# Fitting a minibinder to FlbD

The target is the flagellar protein FlbD from Geomicrobium. The binder, a helical protein of 88 residues, covers a largely helical surface, flanked by a short strand, where hydrophobic side chains lie among polar and acidic ones.

Target sequence: MIPLTRLDGQPFYLQLVHIVTVEELPDTTITLVGNRKLVVRESLHEVNEAIEAKLMMYGVAAASKQEEDV

Starting binder: SRRQRRRLRRLKQDLEIMKIFLVLLRSTKDPAPLRRYRGRFRRTQDMARAILAALEAEDDDDEEDEYLIREYRRMLERHSREFRRLTQ

Structure prediction before any mutation:
């Protein structure tokens, strides 16, 4: 999950697997599965960096388990 | 088998990781982050291919495992095809 901020300042968490697209329109808009849209205070750059950071942690954990199974 | 189920779980995780890197590749215009995302996708793709090969080499006669192997193979092919399209 990644922490994000609604336009009104309310914090929330978003699961990565629900994300379909991230665009600036002109506010940062995240389209989820089911074509639901969220608008957040974070810039496109900040959202992409948060996504990548979480994936690096996830990828490290998966690599460790893969080594044990092989 | 227990080993096949672990492999399937790990393959599913790799497919989810690949999908999210496709999101990043679609949303990012700057060359430096794009190069990094492509590299990460390729490494995850290589791991997924290795797991799929191991799954296909071991026959455990479980119908659910066979179904998931086929489903995950199709997902891997789909993600790989989109990656090629985005990187041309």

Every structure and outcome here is a computed prediction, with nothing measured in an experiment. Each step mutates the reference, the best binder so far, and is judged against it.

## Arg10 to Gly, Leu24 to His

Problem: Is Arg10 to Gly with Leu24 to His beneficial, detrimental or neutral?

Solution: Strongly detrimental, by prediction. In the binder's first helix, Arg10 forms a salt bridge with target Asp69, while Leu24 rests against target Asn48, Ile51 and Glu52. The variant cannot be placed reliably, and either mutation could be responsible.

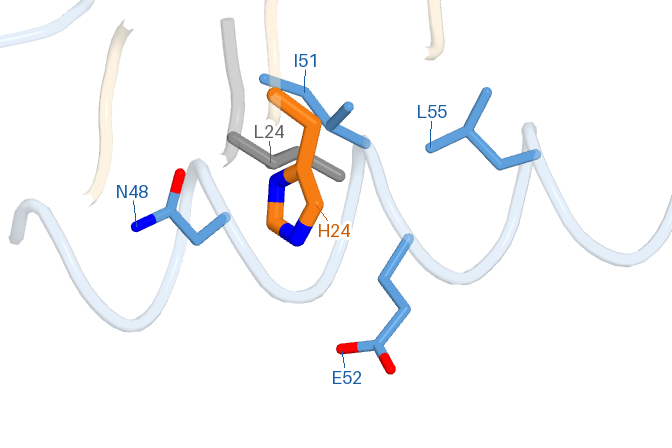
Leu24 to His, old side chain gray and new orange, with target Asn48, Ile51, Glu52 and Leu55 in blue. These views use one predicted model apiece and draw its polar contacts as dashes; the description keeps to bonds found in a majority of the models.

## Arg3 to Glu, Arg36 to Asp

Problem: Were the binder to carry Arg3 to Glu and Arg36 to Asp, how would it fare?

Solution: Likely far worse than the reference. Arg3 only grazes target Asp69, but Arg36, in the second helix, pairs with target Glu52. No dependable complex emerges, perhaps because both new acids would face target acids.

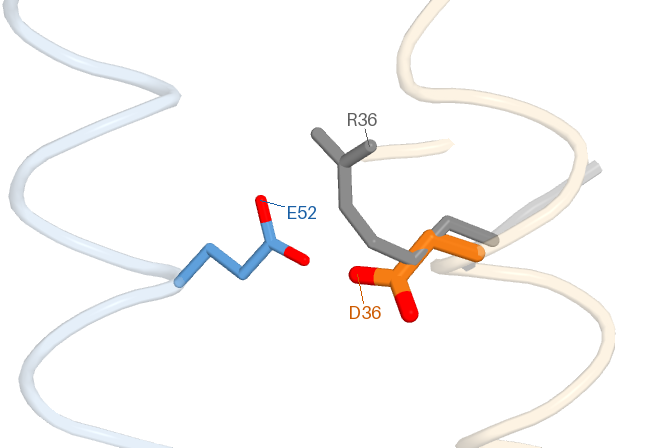
Arg36 to Asp, overlaid on the reference pose, beside target Glu52.

## Leu24 to Ala

Problem: What consequence does Leu24 to Ala have for binding?

Solution: Predicted binding becomes much weaker. This mutation alone leaves the binder's placement uncertain. A methyl group presumably cannot fill the space leucine occupies against target Asn48, Ile51 and Glu52.

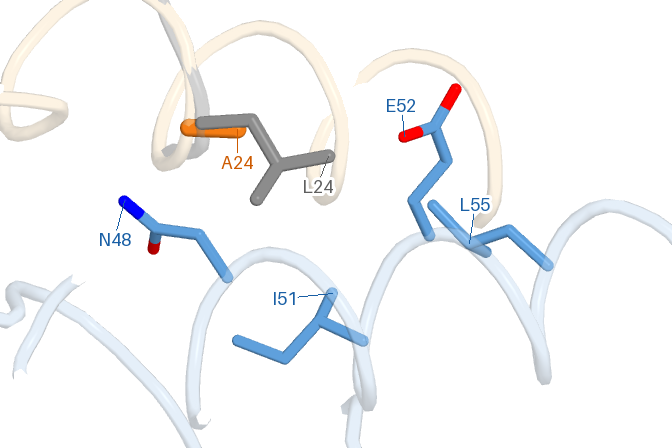
Leu24 to Ala, overlaid on the reference pose, with target Asn48, Ile51, Glu52 and Leu55.

## Met47 to Phe

Problem: With Met47 to Phe, is binding increased, decreased or unchanged?

Solution: About unchanged in the prediction, so methionine stays. Either side chain reaches from the second helix to target Gln66, and the ring seems to add nothing.

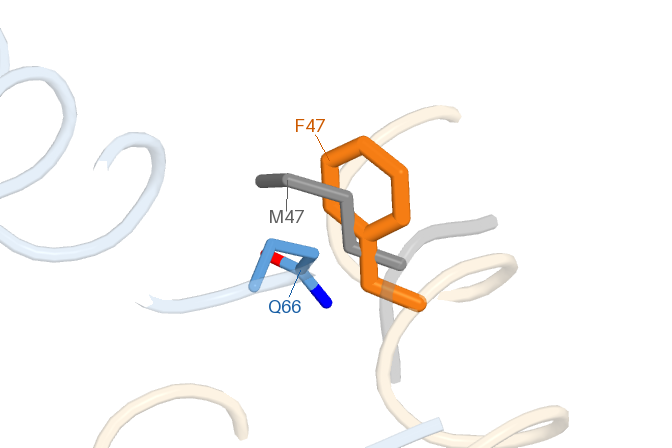
Met47 to Phe beside target Gln66.

## Arg40 to His

Problem: How does Arg40 to His change affinity?

Solution: Predicted affinity rises greatly, and this becomes the reference. Both residues lean from the second helix onto target Met56. Elsewhere, binder Val23 and Ala54 gain contacts with target Thr21 and Val70, while binder Tyr37 loses its hydrogen bond to target Glu52. A compact ring may suit methionine better than a long cation, but the contacts do not clearly explain so large a gain.

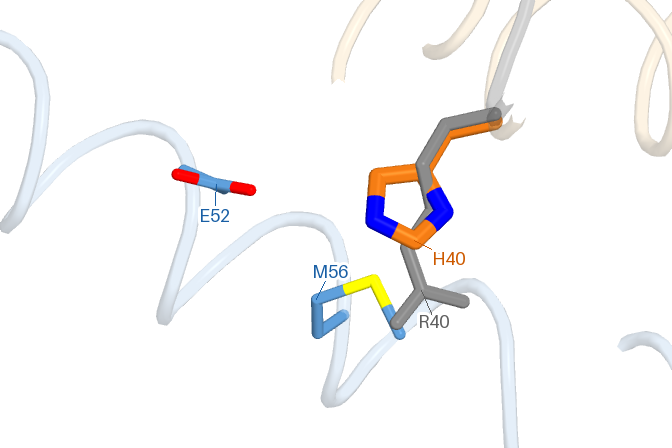
Arg40 to His with target Glu52 and Met56.

## Lys19 to Arg, Ile51 to Val

Problem: Which label fits the binder's Lys19 to Arg with Ile51 to Val: beneficial, detrimental or neutral?

Solution: Beneficial, as computed, and both are kept. In the first helix, Lys19 merely brushes target Val17, whereas arginine hydrogen-bonds to the backbone of target Leu16, Val17 and Ile19. In the second, valine gives up isoleucine's packing against target Gln66. Arginine's several donors are a plausible cause, though neither mutation is tested alone.

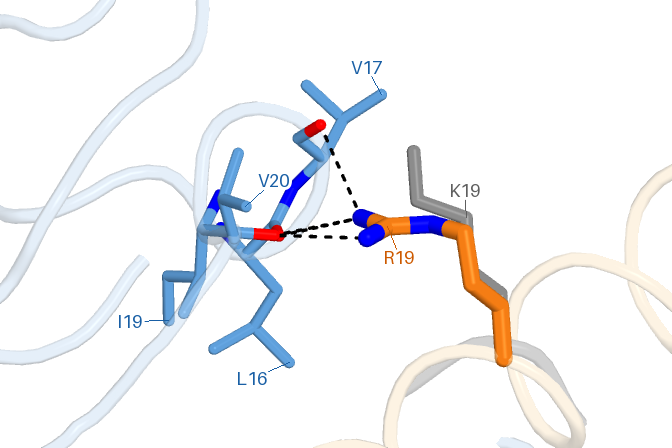
Lys19 to Arg with target Leu16, Val17, Ile19 and Val20.

## Gln13 to Ile, Asp14 to Phe

Problem: How would a binder with Gln13 to Ile and Asp14 to Phe fare?

Solution: Likely worse than the reference. Position 13 stays peripheral, while Phe14 settles against target Ala62 and Gln66, where aspartate hardly reaches. Binder Arg10 loses its hydrogen bond to that glutamine, so the ring may disturb a useful polar contact.

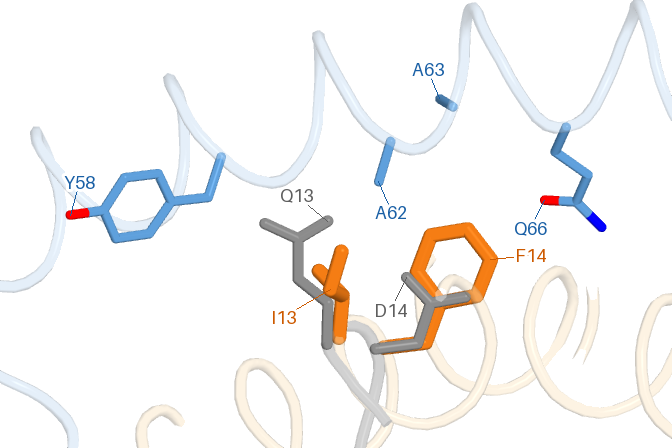
Gln13 to Ile and Asp14 to Phe with target Tyr58, Ala62, Ala63 and Gln66.

## Phe21 to Asn, Leu24 to Ile

Problem: What do Phe21 to Asn and Leu24 to Ile do to binding?

Solution: Modelled binding becomes much weaker, with no trustworthy pose. Phe21 covers target Leu55, a job ill suited to small, polar asparagine. Isoleucine branches nearer the backbone than leucine and may also fit poorly against target Ile51.

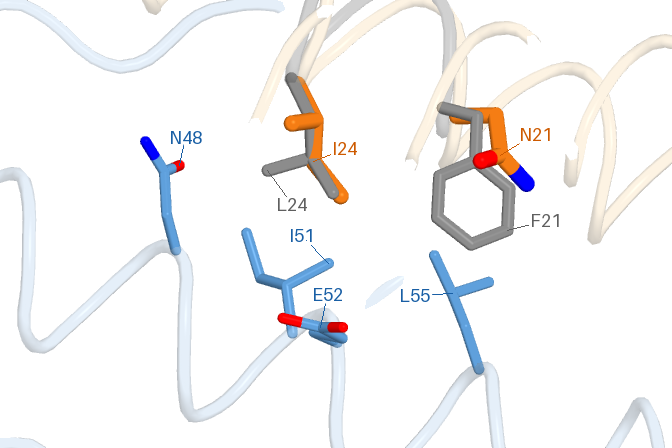
Phe21 to Asn and Leu24 to Ile with target Asn48, Ile51, Glu52 and Leu55.

## Gln13 to Ile, Ser27 to Met

Problem: Do Gln13 to Ile and Ser27 to Met leave binding increased, decreased or unchanged?

Solution: Sharply decreased, by prediction. Ile13 now meets target Tyr58, and Met27 lies against target Val22, Leu44 and Asn48. However, serine's hydrogen bond to that asparagine disappears, as does binder Arg10's salt bridge to target Asp69. Extra packing apparently fails to repay these losses.

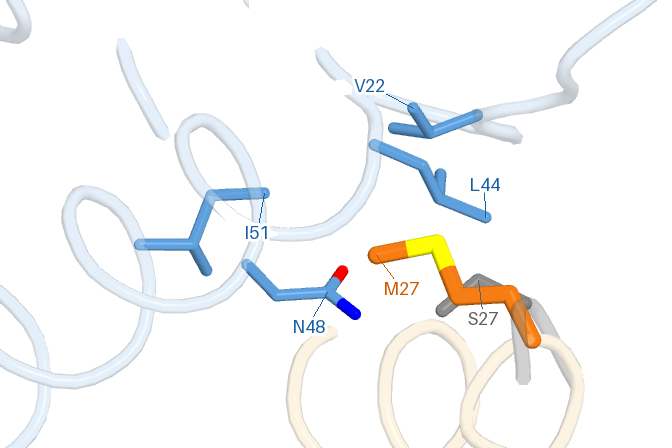
Ser27 to Met with target Val22, Leu44, Asn48 and Ile51.

## Arg36 to Met, Tyr37 to Ser

Problem: How does affinity respond to Arg36 to Met with Tyr37 to Ser?

Solution: It is predicted to fall steeply. Ser37 replaces tyrosine's packing against target Glu52 with a hydrogen bond. Uncharged Met36 contacts target Met56 and forfeits the salt bridge to Glu52, plausibly the costlier change.

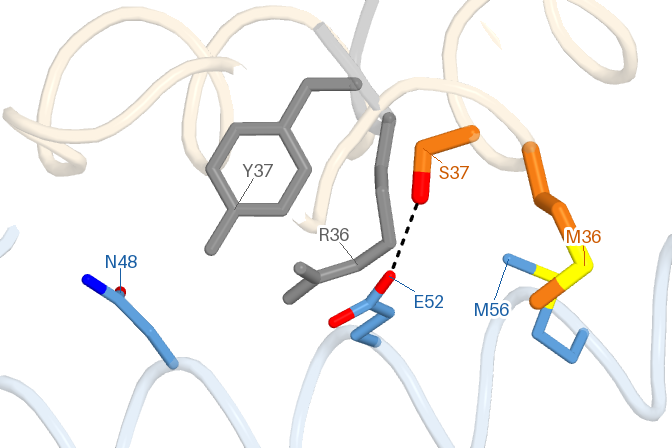
Arg36 to Met and Tyr37 to Ser with target Asn48, Glu52 and Met56.

## Ile20 to Leu, Leu25 to Ile

Problem: Would you call Ile20 to Leu with Leu25 to Ile beneficial, detrimental or neutral?

Solution: Beneficial in the prediction, and both enter the reference. Ile20 contacts target Leu55, while Leu20 reaches target Leu16 too. Position 25, also in the first helix, has no consistent target contact before or after. Leucine's shape may span the hydrophobic patch better, though an indirect contribution from Ile25 remains possible.

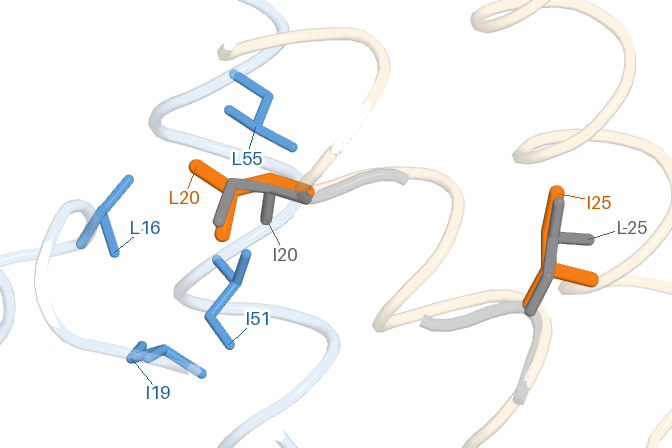
Ile20 to Leu and Leu25 to Ile with target Leu16, Ile19, Ile51 and Leu55.

## Leu20 to Gly, Met47 to His

Problem: Given Leu20 to Gly and Met47 to His, how would the binder fare?

Solution: Likely far worse than the reference. Glycine surrenders the packing against target Leu16 and Leu55 and may loosen the helix. His47 still meets target Gln66, but loses methionine's contact with target Ala63 and a backbone hydrogen bond.

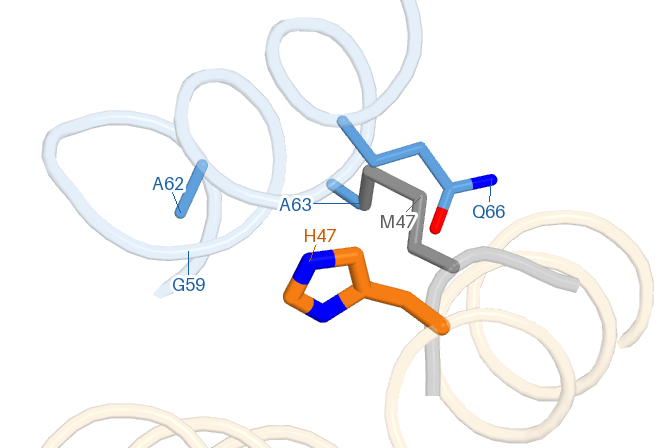
Met47 to His with target Gly59, Ala62, Ala63 and Gln66.

## Gln13 to Leu, Val51 to Ile

Problem: What follows for binding from Gln13 to Leu with Val51 to Ile?

Solution: Computed binding becomes weaker. Both positions only skim the target, before and after. Binder Arg7 and Arg10 lose hydrogen bonds to target Val70 and Gln66, respectively, suggesting an indirect cost.

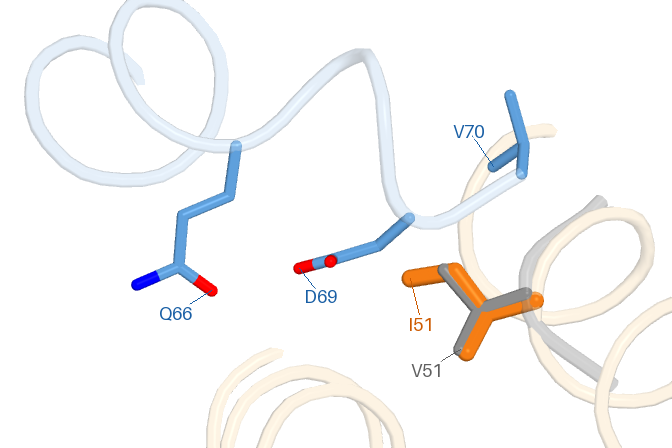
Val51 to Ile with target Gln66, Asp69 and Val70.

## Ile17 to Tyr

Problem: How would you classify binding after Ile17 to Tyr: increased, decreased or unchanged?

Solution: Greatly decreased, as modelled. Tyrosine keeps isoleucine's contact with target Tyr58 and adds target Leu55, yet binder Arg7, Arg10 and Val23 each lose an interaction. The larger ring may nudge the first helix out of place.

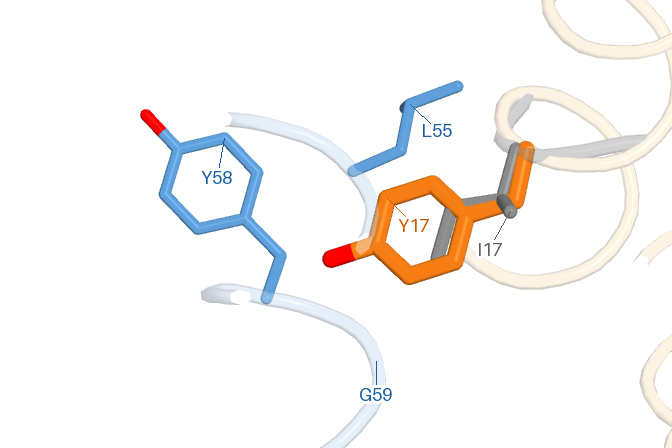
Ile17 to Tyr with target Leu55, Tyr58 and Gly59.

## Arg10 to Thr, Arg36 to Tyr

Problem: How do Arg10 to Thr and Arg36 to Tyr change affinity?

Solution: They are expected to lower it greatly. Thr10 hydrogen-bonds to target Asp69 but lacks arginine's charge and its reach to target Ala62 and Gln66. Tyr36 only grazes target Met56. Both positions lose their salt bridges, a likely source of the decline.

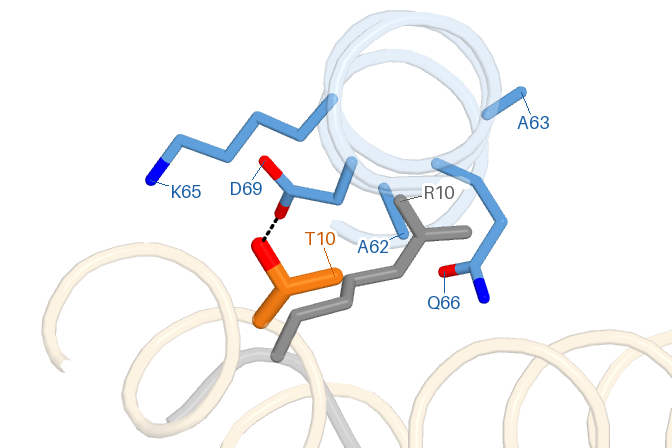
Arg10 to Thr with target Ala62, Lys65, Gln66 and Asp69.

## Arg10 to Glu, Phe21 to Lys

Problem: Is Arg10 to Glu with Phe21 to Lys beneficial, detrimental or neutral?

Solution: The prediction is strongly detrimental, and the binder shifts. Glu10 holds no lasting contact, possibly repelled by target Asp69. Lys21 still lies against target Leu55, but brings a charge to a hydrophobic patch.

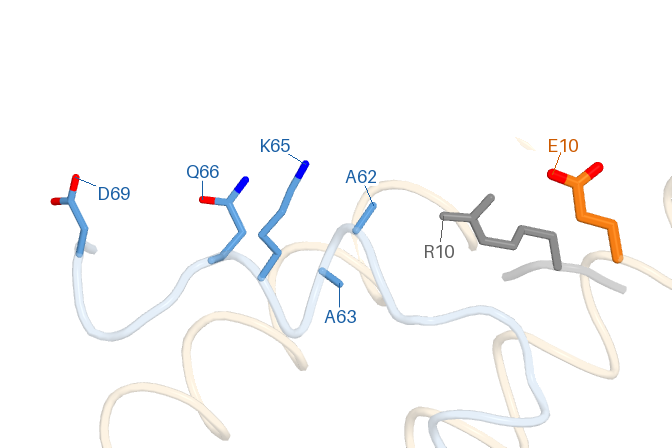
Arg10 to Glu with target Ala62, Lys65, Gln66 and Asp69.

## Ile17 to Ser, Tyr37 to Ser

Problem: Were the binder to carry Ile17 to Ser and Tyr37 to Ser, how would it compare?

Solution: Likely on par with the reference, which stays. Packing against target Tyr58 and Glu52 fades at these positions, while binder Arg36 gains a possibly compensating salt bridge to target Glu49. Tolerance of Ser37 here suggests that Arg36 to Met drives the loss in their earlier pairing.

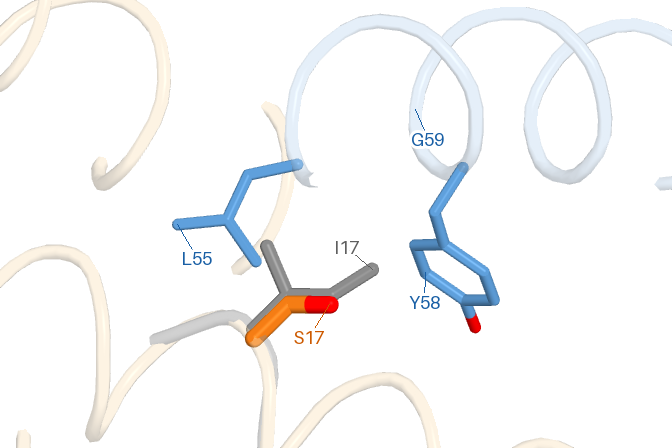
Ile17 to Ser with target Leu55, Tyr58 and Gly59.

## The resulting design

The best binder overall: SRRQRRRLRRLKQDLEIMRLFLVLIRSTKDPAPLRRYRGHFRRTQDMARAVLAALEAEDDDDEEDEYLIREYRRMLERHSREFRRLTQ

It carries Lys19 to Arg, Ile20 to Leu, Leu25 to Ile, Arg40 to His and Ile51 to Val, and is predicted to bind far better than the start, with a confidently modelled interface.

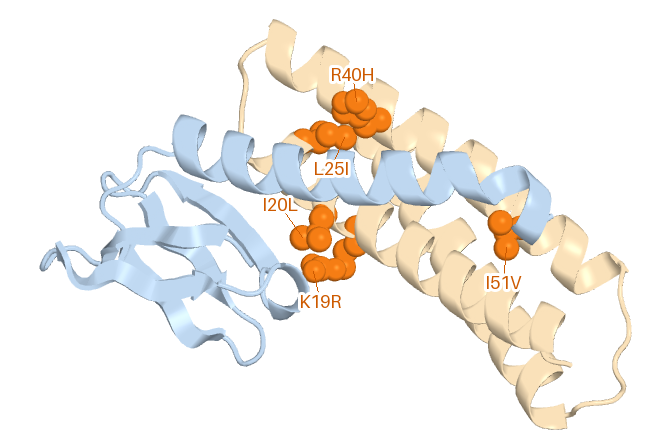
The whole complex, target pale blue and binder pale orange, with side chains that differ from the start as orange spheres.

## What does FlbD want from a binder?

The predictions favor a hydrophobic center on the binder's first helix: Leu20 and Phe21 over target Leu55, and Leu24 against target Ile51. Of these, only Leu24 is tested alone. On the second helix, histidine is clearly preferred to arginine at position 40, beside target Met56.

Around that center, they favor binder Arg10 and Arg36 opposite target Asp69 and Glu52, Arg19 donating to the target backbone, and small, polar Ser27 beside target Asn48, although this evidence comes from paired mutations.

They disfavor removing those salt bridges, shrinking the central hydrophobic residues or making them polar, and placing bulky tyrosine at binder position 17. Serines at binder positions 17 and 37 are tolerated together, as is phenylalanine at 47. Added packing appears to be a poor bargain when it displaces existing polar contacts.